# Tuning an antibody Fv against a YdhG-like protein

The target was a bacterial YdhG-like domain-containing protein.

Target sequence: MNSLNPEVTIFLDSLNHPLRFEIQLLREIILGSSKGLNENIKWNGPNYTFQDADRITMKIQPPKQIQLIFHRGAKKLEQPKQKLIQTDSKLLVWKENDRAIAGFKNMEDIKAAQEELKEIVIKWIEQSSE

Starting Fv, with each chain numbered sequentially: VH: QVQLQESGPGLVKPSETLSLTCTVSGFSISGESWHWVRQAPGKGLEWLGVIRRSGSTKYNTPFTSRLTISVDTSKNQFSLKLSSVTAADTAVYYCARGLGITLGHWGQGTLVTVSS VL: EIVLTQSPDFQSVTPKEKVTITCRASQSKGVEIHWYQQKPDQSPKLLIKHADLLESGIPSRFSGSGSGTDFTLTINSLEAEDAATYYCQQFNGGRFTFGQGTKLEIK

Predicted starting complex, target first:
Amino acid sequence: MNSLNPEVTIFLDSLNHPLRFEIQLLREIILGSSKGLNENIKWNGPNYTFQDADRITMKIQPPKQIQLIFHRGAKKLEQPKQKLIQTDSKLLVWKENDRAIAGFKNMEDIKAAQEELKEIVIKWIEQSSE
Amino acid sequence: QVQLQESGPGLVKPSETLSLTCTVSGFSISGESWHWVRQAPGKGLEWLGVIRRSGSTKYNTPFTSRLTISVDTSKNQFSLKLSSVTAADTAVYYCARGLGITLGHWGQGTLVTVSS
Amino acid sequence: EIVLTQSPDFQSVTPKEKVTITCRASQSKGVEIHWYQQKPDQSPKLLIKHADLLESGIPSRFSGSGSGTDFTLTINSLEAEDAATYYCQQFNGGRFTFGQGTKLEIK
């Protein structure tokens, strides 16, 4: 398991976020899914890279929910002809074939989705890499 | 079930072009990535390159000037051409389906010998 | 350029033994190891992805572990059918790299 980035921990601790424990569990699920993932701060929240490419961004503001944004970075790429991953999961709201969002409002939501989210992270890493 | 089968000449003369075809059955070749891997007799696996679902290619560094991988969707096939071969290119050649960052569904392999 | 070095190159093993094979990467950043099995005169077969995720249909006696530069494949209670060559593999920068292989033979 990759370790949590101390810079991200310090950033999060400074916010006094009402969902700080939820954020922590999501960080652990994402980093525990693949040894190749790294964590930094980008777009005012935790951000996850695979081999230096931005892949998952955690939107933590406004503080009523946490959203995981699955993407392929800021630069617009040619859209795939189908959704980047194939899944029966209802966690994802698709915005484009290479962009999807999962929302979580509390600890219970995250724990119930934990295995499903791990599968999504793994598939995203596998299918977004070129 | 997905099956891959390599075909092509088993003997190629030095300096000529090695040409192989992989026929895919039980699955459409479109929208996937497809790889060539070789294994010299008694040696390990050597990745040669990939053609991606976008049509772009990536080749292992030693082969960038000699290797061409292409797809024929009408025949559900992809192919390898390796130019200017030497005895060092003697190997079993495998085609494989990409699973993103790993390789699944391998062909049975075909031996190509480079000899005068 | 990432180099994967496996150890040992060859091992003679007894059924029911626990067998451990290692793969060392030349760098830790961005490296994650996948494992393949190649039985004599057969094509390679994916066993484990993402260091520790067992592929469907692979016996539970196979497991993987590791992070950073050091990864292991473990076979608990070796079976005769496990006599094969094992390869580690990584993906980085659009390129695939294999280790040199570890051959297991039954005594």

All structures and binding outcomes here came from computer models of the complex, and none was measured.

## Step 1: VL Phe91

The starting design served as the first reference. Threonine went in place of VL Phe91, a CDR-L3 residue that packed against target Ser129 and Glu130 while its backbone hydrogen-bonded to target Gln51.

The variant was predicted to bind far worse. Thr91 kept the backbone bond but lost the packing, and VL Asn92 slipped off target Gln51, although VH Ile101 gained contact with target Phe50. Threonine was probably too small to cover the target's C-terminal tail.

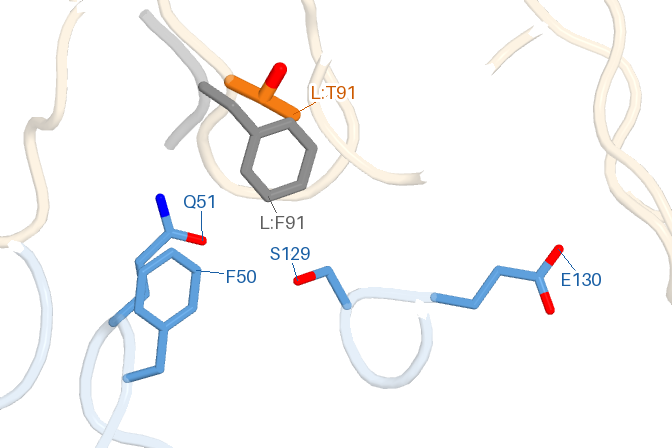
Threonine (orange) in place of VL Phe91 (gray), with target Phe50, Gln51, Ser129 and Glu130 in blue. Here and below, any dashes link polar atoms that lie close in one sampled model; the description keeps to bonds found in a majority of the models.

## Step 2: VL Gly93

Lysine was tried in place of VL Gly93, which only grazed target Gln51.

The predicted effect was negative. Lys93 made a backbone hydrogen bond to Gln51, but the Fv shifted. VH gained hydrogen bonds, while VL Lys49 and His50 lost their polar links to target Glu126, apparently a poor trade.

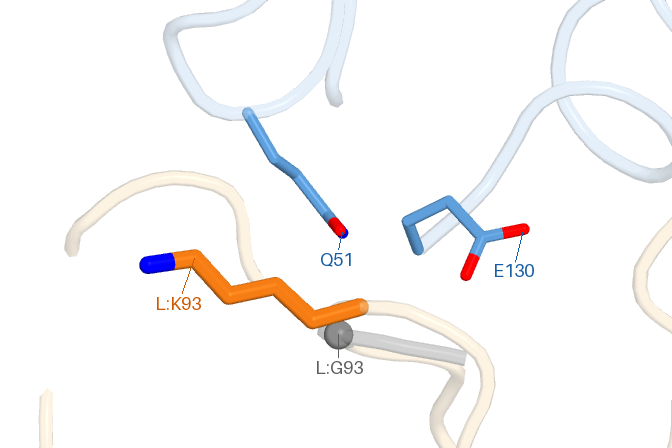
Lysine in place of VL Gly93 near target Gln51 and Glu130, with the old binder overlaid on the new pose.

## Step 3: VL Lys29, Glu32 and Phe91

This step put arginine in place of VL Lys29, aspartate in place of VL Glu32 and glycine in place of VL Phe91. Lys29 had formed a salt bridge with target Asp52, Glu32 had hydrogen-bonded to target Ser34 and Lys35, and Phe91 had covered the tail.

The combination was computed to be highly unfavorable, and the model could not place the Fv reliably. Losing the ring was a plausible cause given step 1, but the three effects could not be separated.

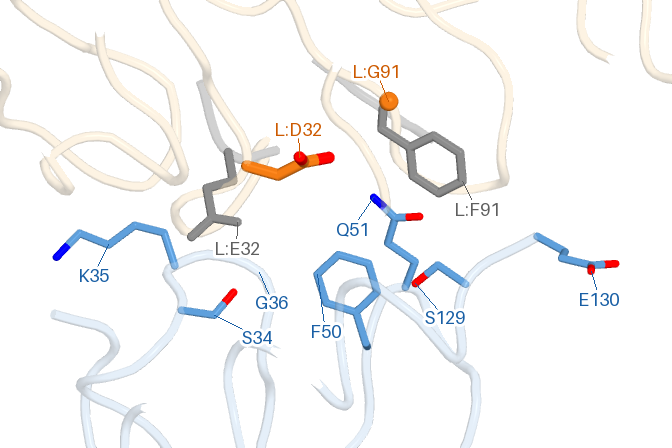
Aspartate in place of VL Glu32 and glycine in place of VL Phe91, overlaid on the earlier pose near target Ser34, Lys35, Gln51 and Ser129.

## Step 4: VH Leu99, VL Gly30 and VL Lys49

Arginine went in place of VH Leu99, and tyrosine in place of both VL Gly30 and VL Lys49. Leu99 had brushed target Glu126 and Gln127, the Gly30 backbone had bonded to target Gln51, and framework residue Lys49 had paired with Glu126.

Together they were predicted to be damaging. In a shifted pose, Tyr30 engaged target Gln51 and Asp52, but Arg99 contributed little contact and Tyr49 none that lasted. Losing the salt bridge while bringing acidic VH Glu32 near target Glu126 may have outweighed the gains.

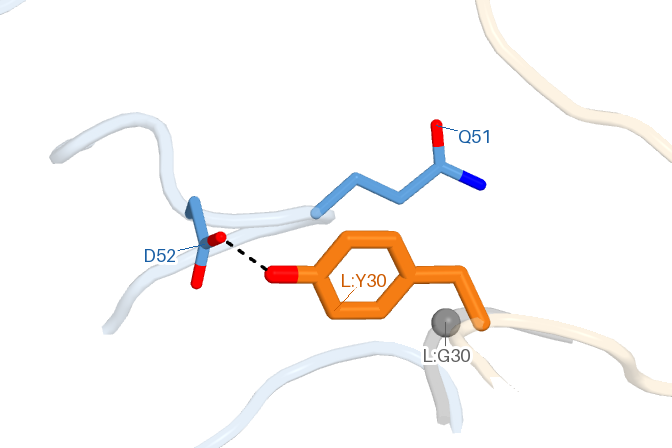
Tyrosine in place of VL Gly30, with target Gln51 and Asp52.

## Step 5: VH Ser56

Lysine was put in place of VH Ser56, a CDR-H2 residue in faint contact with target Glu130.

Predicted binding was essentially unchanged, and the reference stayed. The VH Leu99 backbone gained a bond to target Gln127, but Lys56 found no stable partner. A positive charge merely near an acid seemed to offer little.

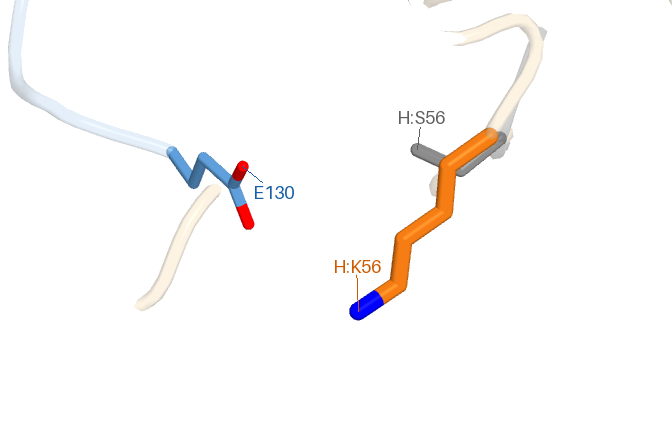
Lysine in place of VH Ser56, with target Glu130.

## Step 6: VL Glu32

Threonine went in place of VL Glu32 in CDR-L1. The glutamate had lain against target Ser34 and Lys35, hydrogen-bonding to the serine and to the lysine's backbone.

This variant was predicted to bind better and became the reference. Thr32 only skimmed target Gly36 and Phe50, but other contacts rearranged: VL His50 bonded to target Ser34, VH Ile101 met Phe50, and the VH Leu99 backbone bonded to target Gln127. VL His50, Ala51 and Asn92 each lost some packing. Burying a carboxylate is costly, so this site may have preferred a neutral residue despite the glutamate's hydrogen bonds.

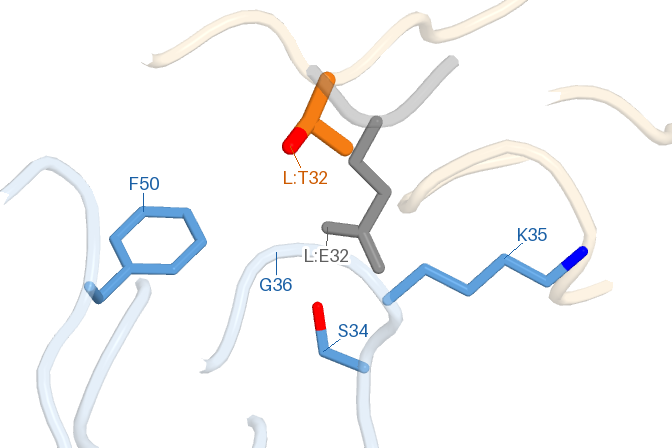
Threonine in place of VL Glu32, with target Ser34, Lys35, Gly36 and Phe50.

## Step 7: VH Leu99

Glycine was tried in place of VH Leu99, whose backbone now linked CDR-H3 to target Gln127.

The substitution was predicted to be tolerated, without a gain, and was not kept. Gly99 made the same bond, suggesting that the leucine side chain had added little.

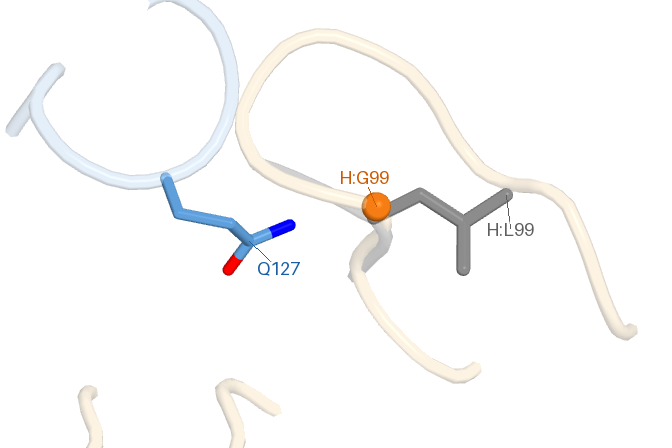
Glycine in place of VH Leu99, with target Gln127.

## Step 8: VH Ile101, VL Phe91 and VL Gly94

This variant carried tyrosine in place of VH Ile101, glutamine in place of VL Phe91 and arginine in place of VL Gly94. Ile101 had rested on target Phe50 and Glu126, Phe91 had covered the tail, and Gly94 had just reached target Glu130.

The predicted effect was strongly negative, and no dependable binding arrangement emerged. Crowding at VH 101 and the missing ring at VL 91 were both possible causes, though neither was isolated here.

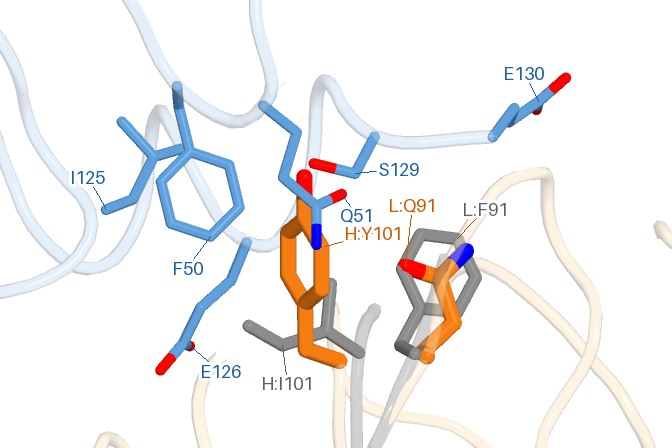
Tyrosine in place of VH Ile101 and glutamine in place of VL Phe91, overlaid on the earlier pose near target Phe50, Glu126, Ser129 and Glu130.

## Step 9: VL Phe91

Tryptophan went in place of VL Phe91, which still lay against target Ser129 and Glu130.

The change was computed to be unfavorable. Trp91 kept the backbone bond and packed against target Phe50, Gln51 and Ser129, but left Glu130, and VH Leu99 lost its bond to target Gln127. Since threonine had fared worse still, the site seemed to favor an aromatic ring of phenylalanine's size.

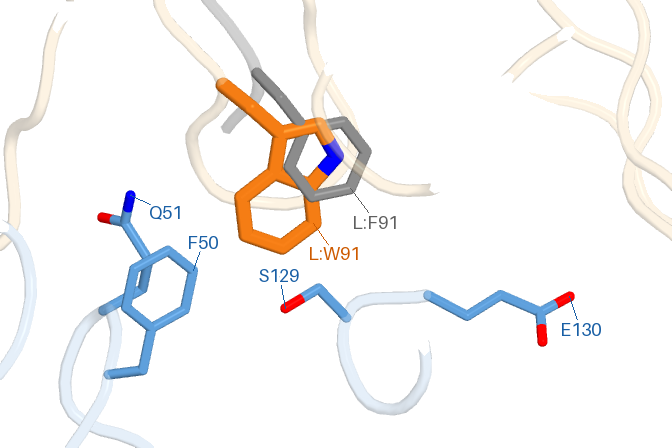
Tryptophan in place of VL Phe91, with target Phe50, Gln51, Ser129 and Glu130.

## Step 10: VH Arg53, Leu99 and Ile101

VH received glutamine in place of Arg53, glycine in place of Leu99 and leucine in place of Ile101. Arg53 and the Leu99 backbone had bonded to target Gln127, while Ile101 had contacted target Phe50 and Glu126.

The predicted effect was neutral, so the reference stood. The Fv moved, bringing Gln53 against target Ile85 and Gln86 with its backbone bonded to Gln127. Leu101 engaged Glu126, and VH Arg52 formed a salt bridge with target Glu130. These gains may have balanced the losses, which included the VL Lys49 salt bridge.

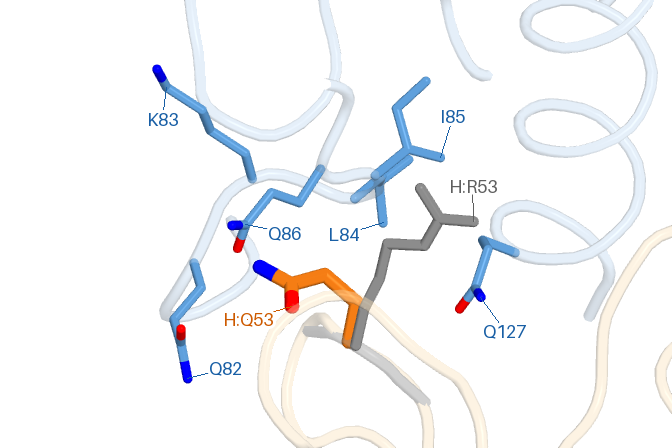
Glutamine in place of VH Arg53 near target Leu84, Ile85, Gln86 and Gln127, with the old binder overlaid on the new pose.

## Step 11: VH Arg53

Serine was put in place of VH Arg53, the CDR-H2 hydrogen-bond partner of target Gln127.

This was predicted to be severely damaging, leaving the Fv's position uncertain. Serine probably lacked the reach of arginine, or even of the glutamine tolerated alongside other substitutions in step 10.

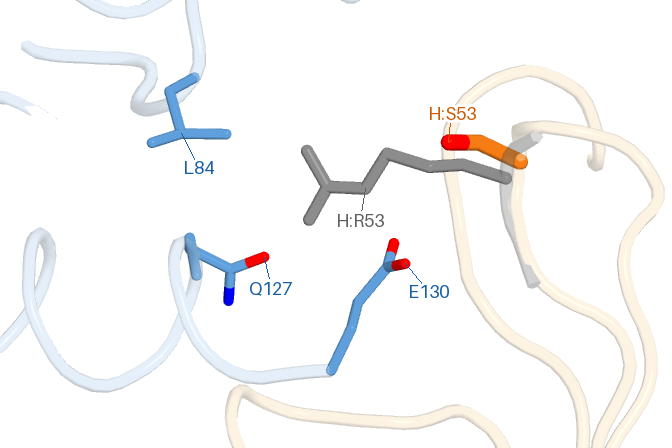
Serine in place of VH Arg53, overlaid on the earlier pose near target Leu84, Gln127 and Glu130.

## Step 12: VH Leu99

Isoleucine went in place of VH Leu99, which held target Gln127 through its backbone.

The resulting Fv was predicted to bind worse. Ile99 lost that bond and only brushed target Glu126 and Gln127. Because glycine had been tolerated, a likely explanation was that branching next to the backbone constrained the loop.

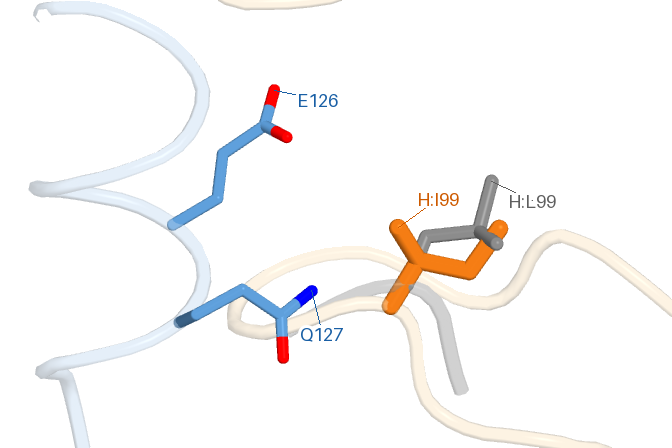
Isoleucine in place of VH Leu99, with target Glu126 and Gln127.

## Step 13: VL Ala51

Valine was tried in place of VL Ala51, a CDR-L2 residue with no persistent target contact in the reference.

The substitution was computed to be favorable and joined VL Thr32 in the new reference. Val51 packed against target Lys35, restoring a contact lost in step 6. Its extra methyl groups presumably reached the hydrocarbon stretch of the lysine.

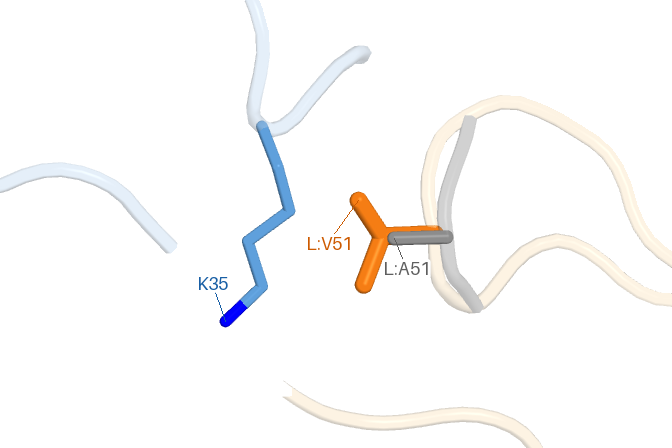
Valine in place of VL Ala51, with target Lys35.

## Step 14: VL Leu53

Serine went in place of VL Leu53, which leaned on Ile122 in a target helix.

The predicted effect was large and negative. Ser53 lost Ile122 and scarcely reached target Ser33. A small polar side chain probably left this hydrophobic patch uncovered.

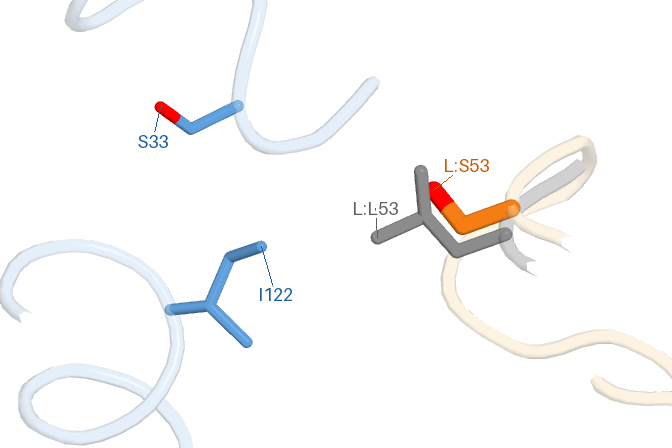
Serine in place of VL Leu53, with target Ser33 and Ile122.

## Step 15: VH Ile101

Tryptophan was put in place of VH Ile101, which sat against target Phe50 and Glu126.

The variant was predicted to bind far worse, and modelling gave no trustworthy complex. With no contacts to inspect, the best guess was that the indole overfilled a space suited to isoleucine or leucine, consistent with the tyrosine variant of step 8.

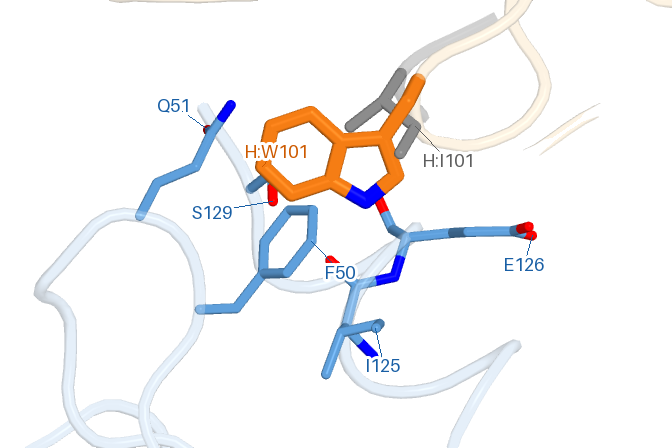
Tryptophan in place of VH Ile101, overlaid on the earlier pose near target Phe50, Ile125 and Glu126.

## Step 16: VL Leu53

Isoleucine was tried in place of VL Leu53, the packing partner of target Ile122.

It was predicted to be tolerated, with binding about level, and leucine stayed. Ile53 touched target Ser33 and Ile122 only lightly, while VH Arg52 gained a salt bridge with target Glu130. Compared with serine, this suggested that hydrophobic bulk mattered more than exact shape.

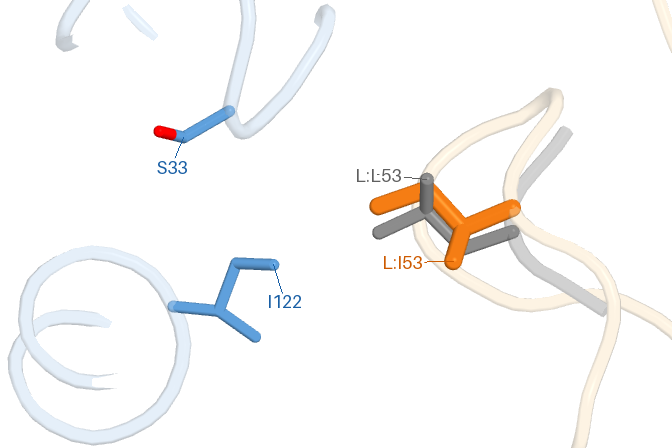
Isoleucine in place of VL Leu53, with target Ser33 and Ile122.

## Step 17: VH Leu99, VL Gly30 and VL Thr32

Asparagine went in place of both VH Leu99 and VL Gly30, and leucine in place of VL Thr32. The backbones of Leu99 and Gly30 had bonded to target Gln127 and Gln51, respectively, and Thr32 had skimmed target Gly36 and Phe50.

The set was predicted to be advantageous and became the reference. Both asparagines kept the backbone bonds and added hydrogen bonds, Asn99 to target Glu126 and Asn30 to target Asp52. Leu32 settled against target Lys35, Gly36 and Phe50, and VH Arg53 bonded to the backbone of target Leu84. Amides donating to carboxylates and fuller nonpolar packing could both have helped, but no single substitution could be credited.

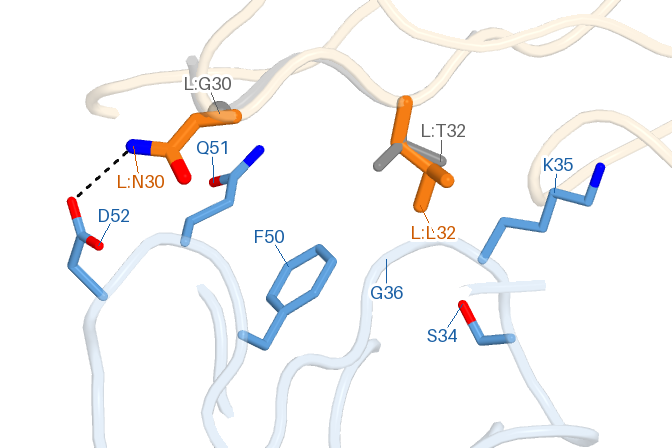
Leucine in place of VL Thr32 and asparagine in place of VL Gly30, with target Lys35, Gly36, Phe50, Gln51 and Asp52.

## What the target wanted

The step 17 design was the best overall, predicted to bind far better than the start. It carried VH Asn99 and VL Asn30, Leu32 and Val51.

Final sequence: VH: QVQLQESGPGLVKPSETLSLTCTVSGFSISGESWHWVRQAPGKGLEWLGVIRRSGSTKYNTPFTSRLTISVDTSKNQFSLKLSSVTAADTAVYYCARGNGITLGHWGQGTLVTVSS VL: EIVLTQSPDFQSVTPKEKVTITCRASQSKNVLIHWYQQKPDQSPKLLIKHVDLLESGIPSRFSGSGSGTDFTLTINSLEAEDAATYYCQQFNGGRFTFGQGTKLEIK

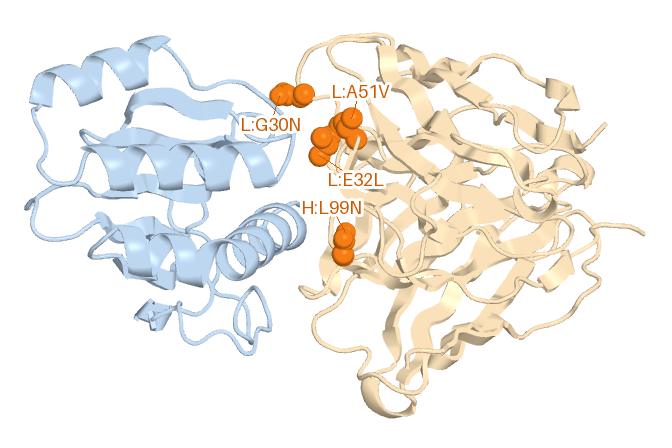
The final complex, with the target in pale blue, the binder in pale orange and side chains that differ from the start as orange spheres.

Along the target's C-terminal helix and tail, the predictions favored well-sized hydrophobic residues: phenylalanine at VL 91 against target Ser129 and Glu130, a medium aliphatic side chain at VH 101 against target Phe50 and Glu126, and leucine or isoleucine at VL 53 near target Ile122. Polar partners surrounded them, with VH Arg53 reaching target Gln127, and VL Lys49, VL His50 and VH Asn99 meeting Glu126.

At the target's loops, the models preferred an uncharged residue at VL 32 and valine at VL 51 beside target Lys35. In the best design, VL Lys29 and Asn30 both engaged target Asp52.

The predictions argued against shrinking VL Phe91, VL Leu53 or VH Arg53 to small polar residues, against tryptophan at VL 91 or VH 101, and against isoleucine at VH 99. Extra lysines at the edge of the interface brought no predicted benefit.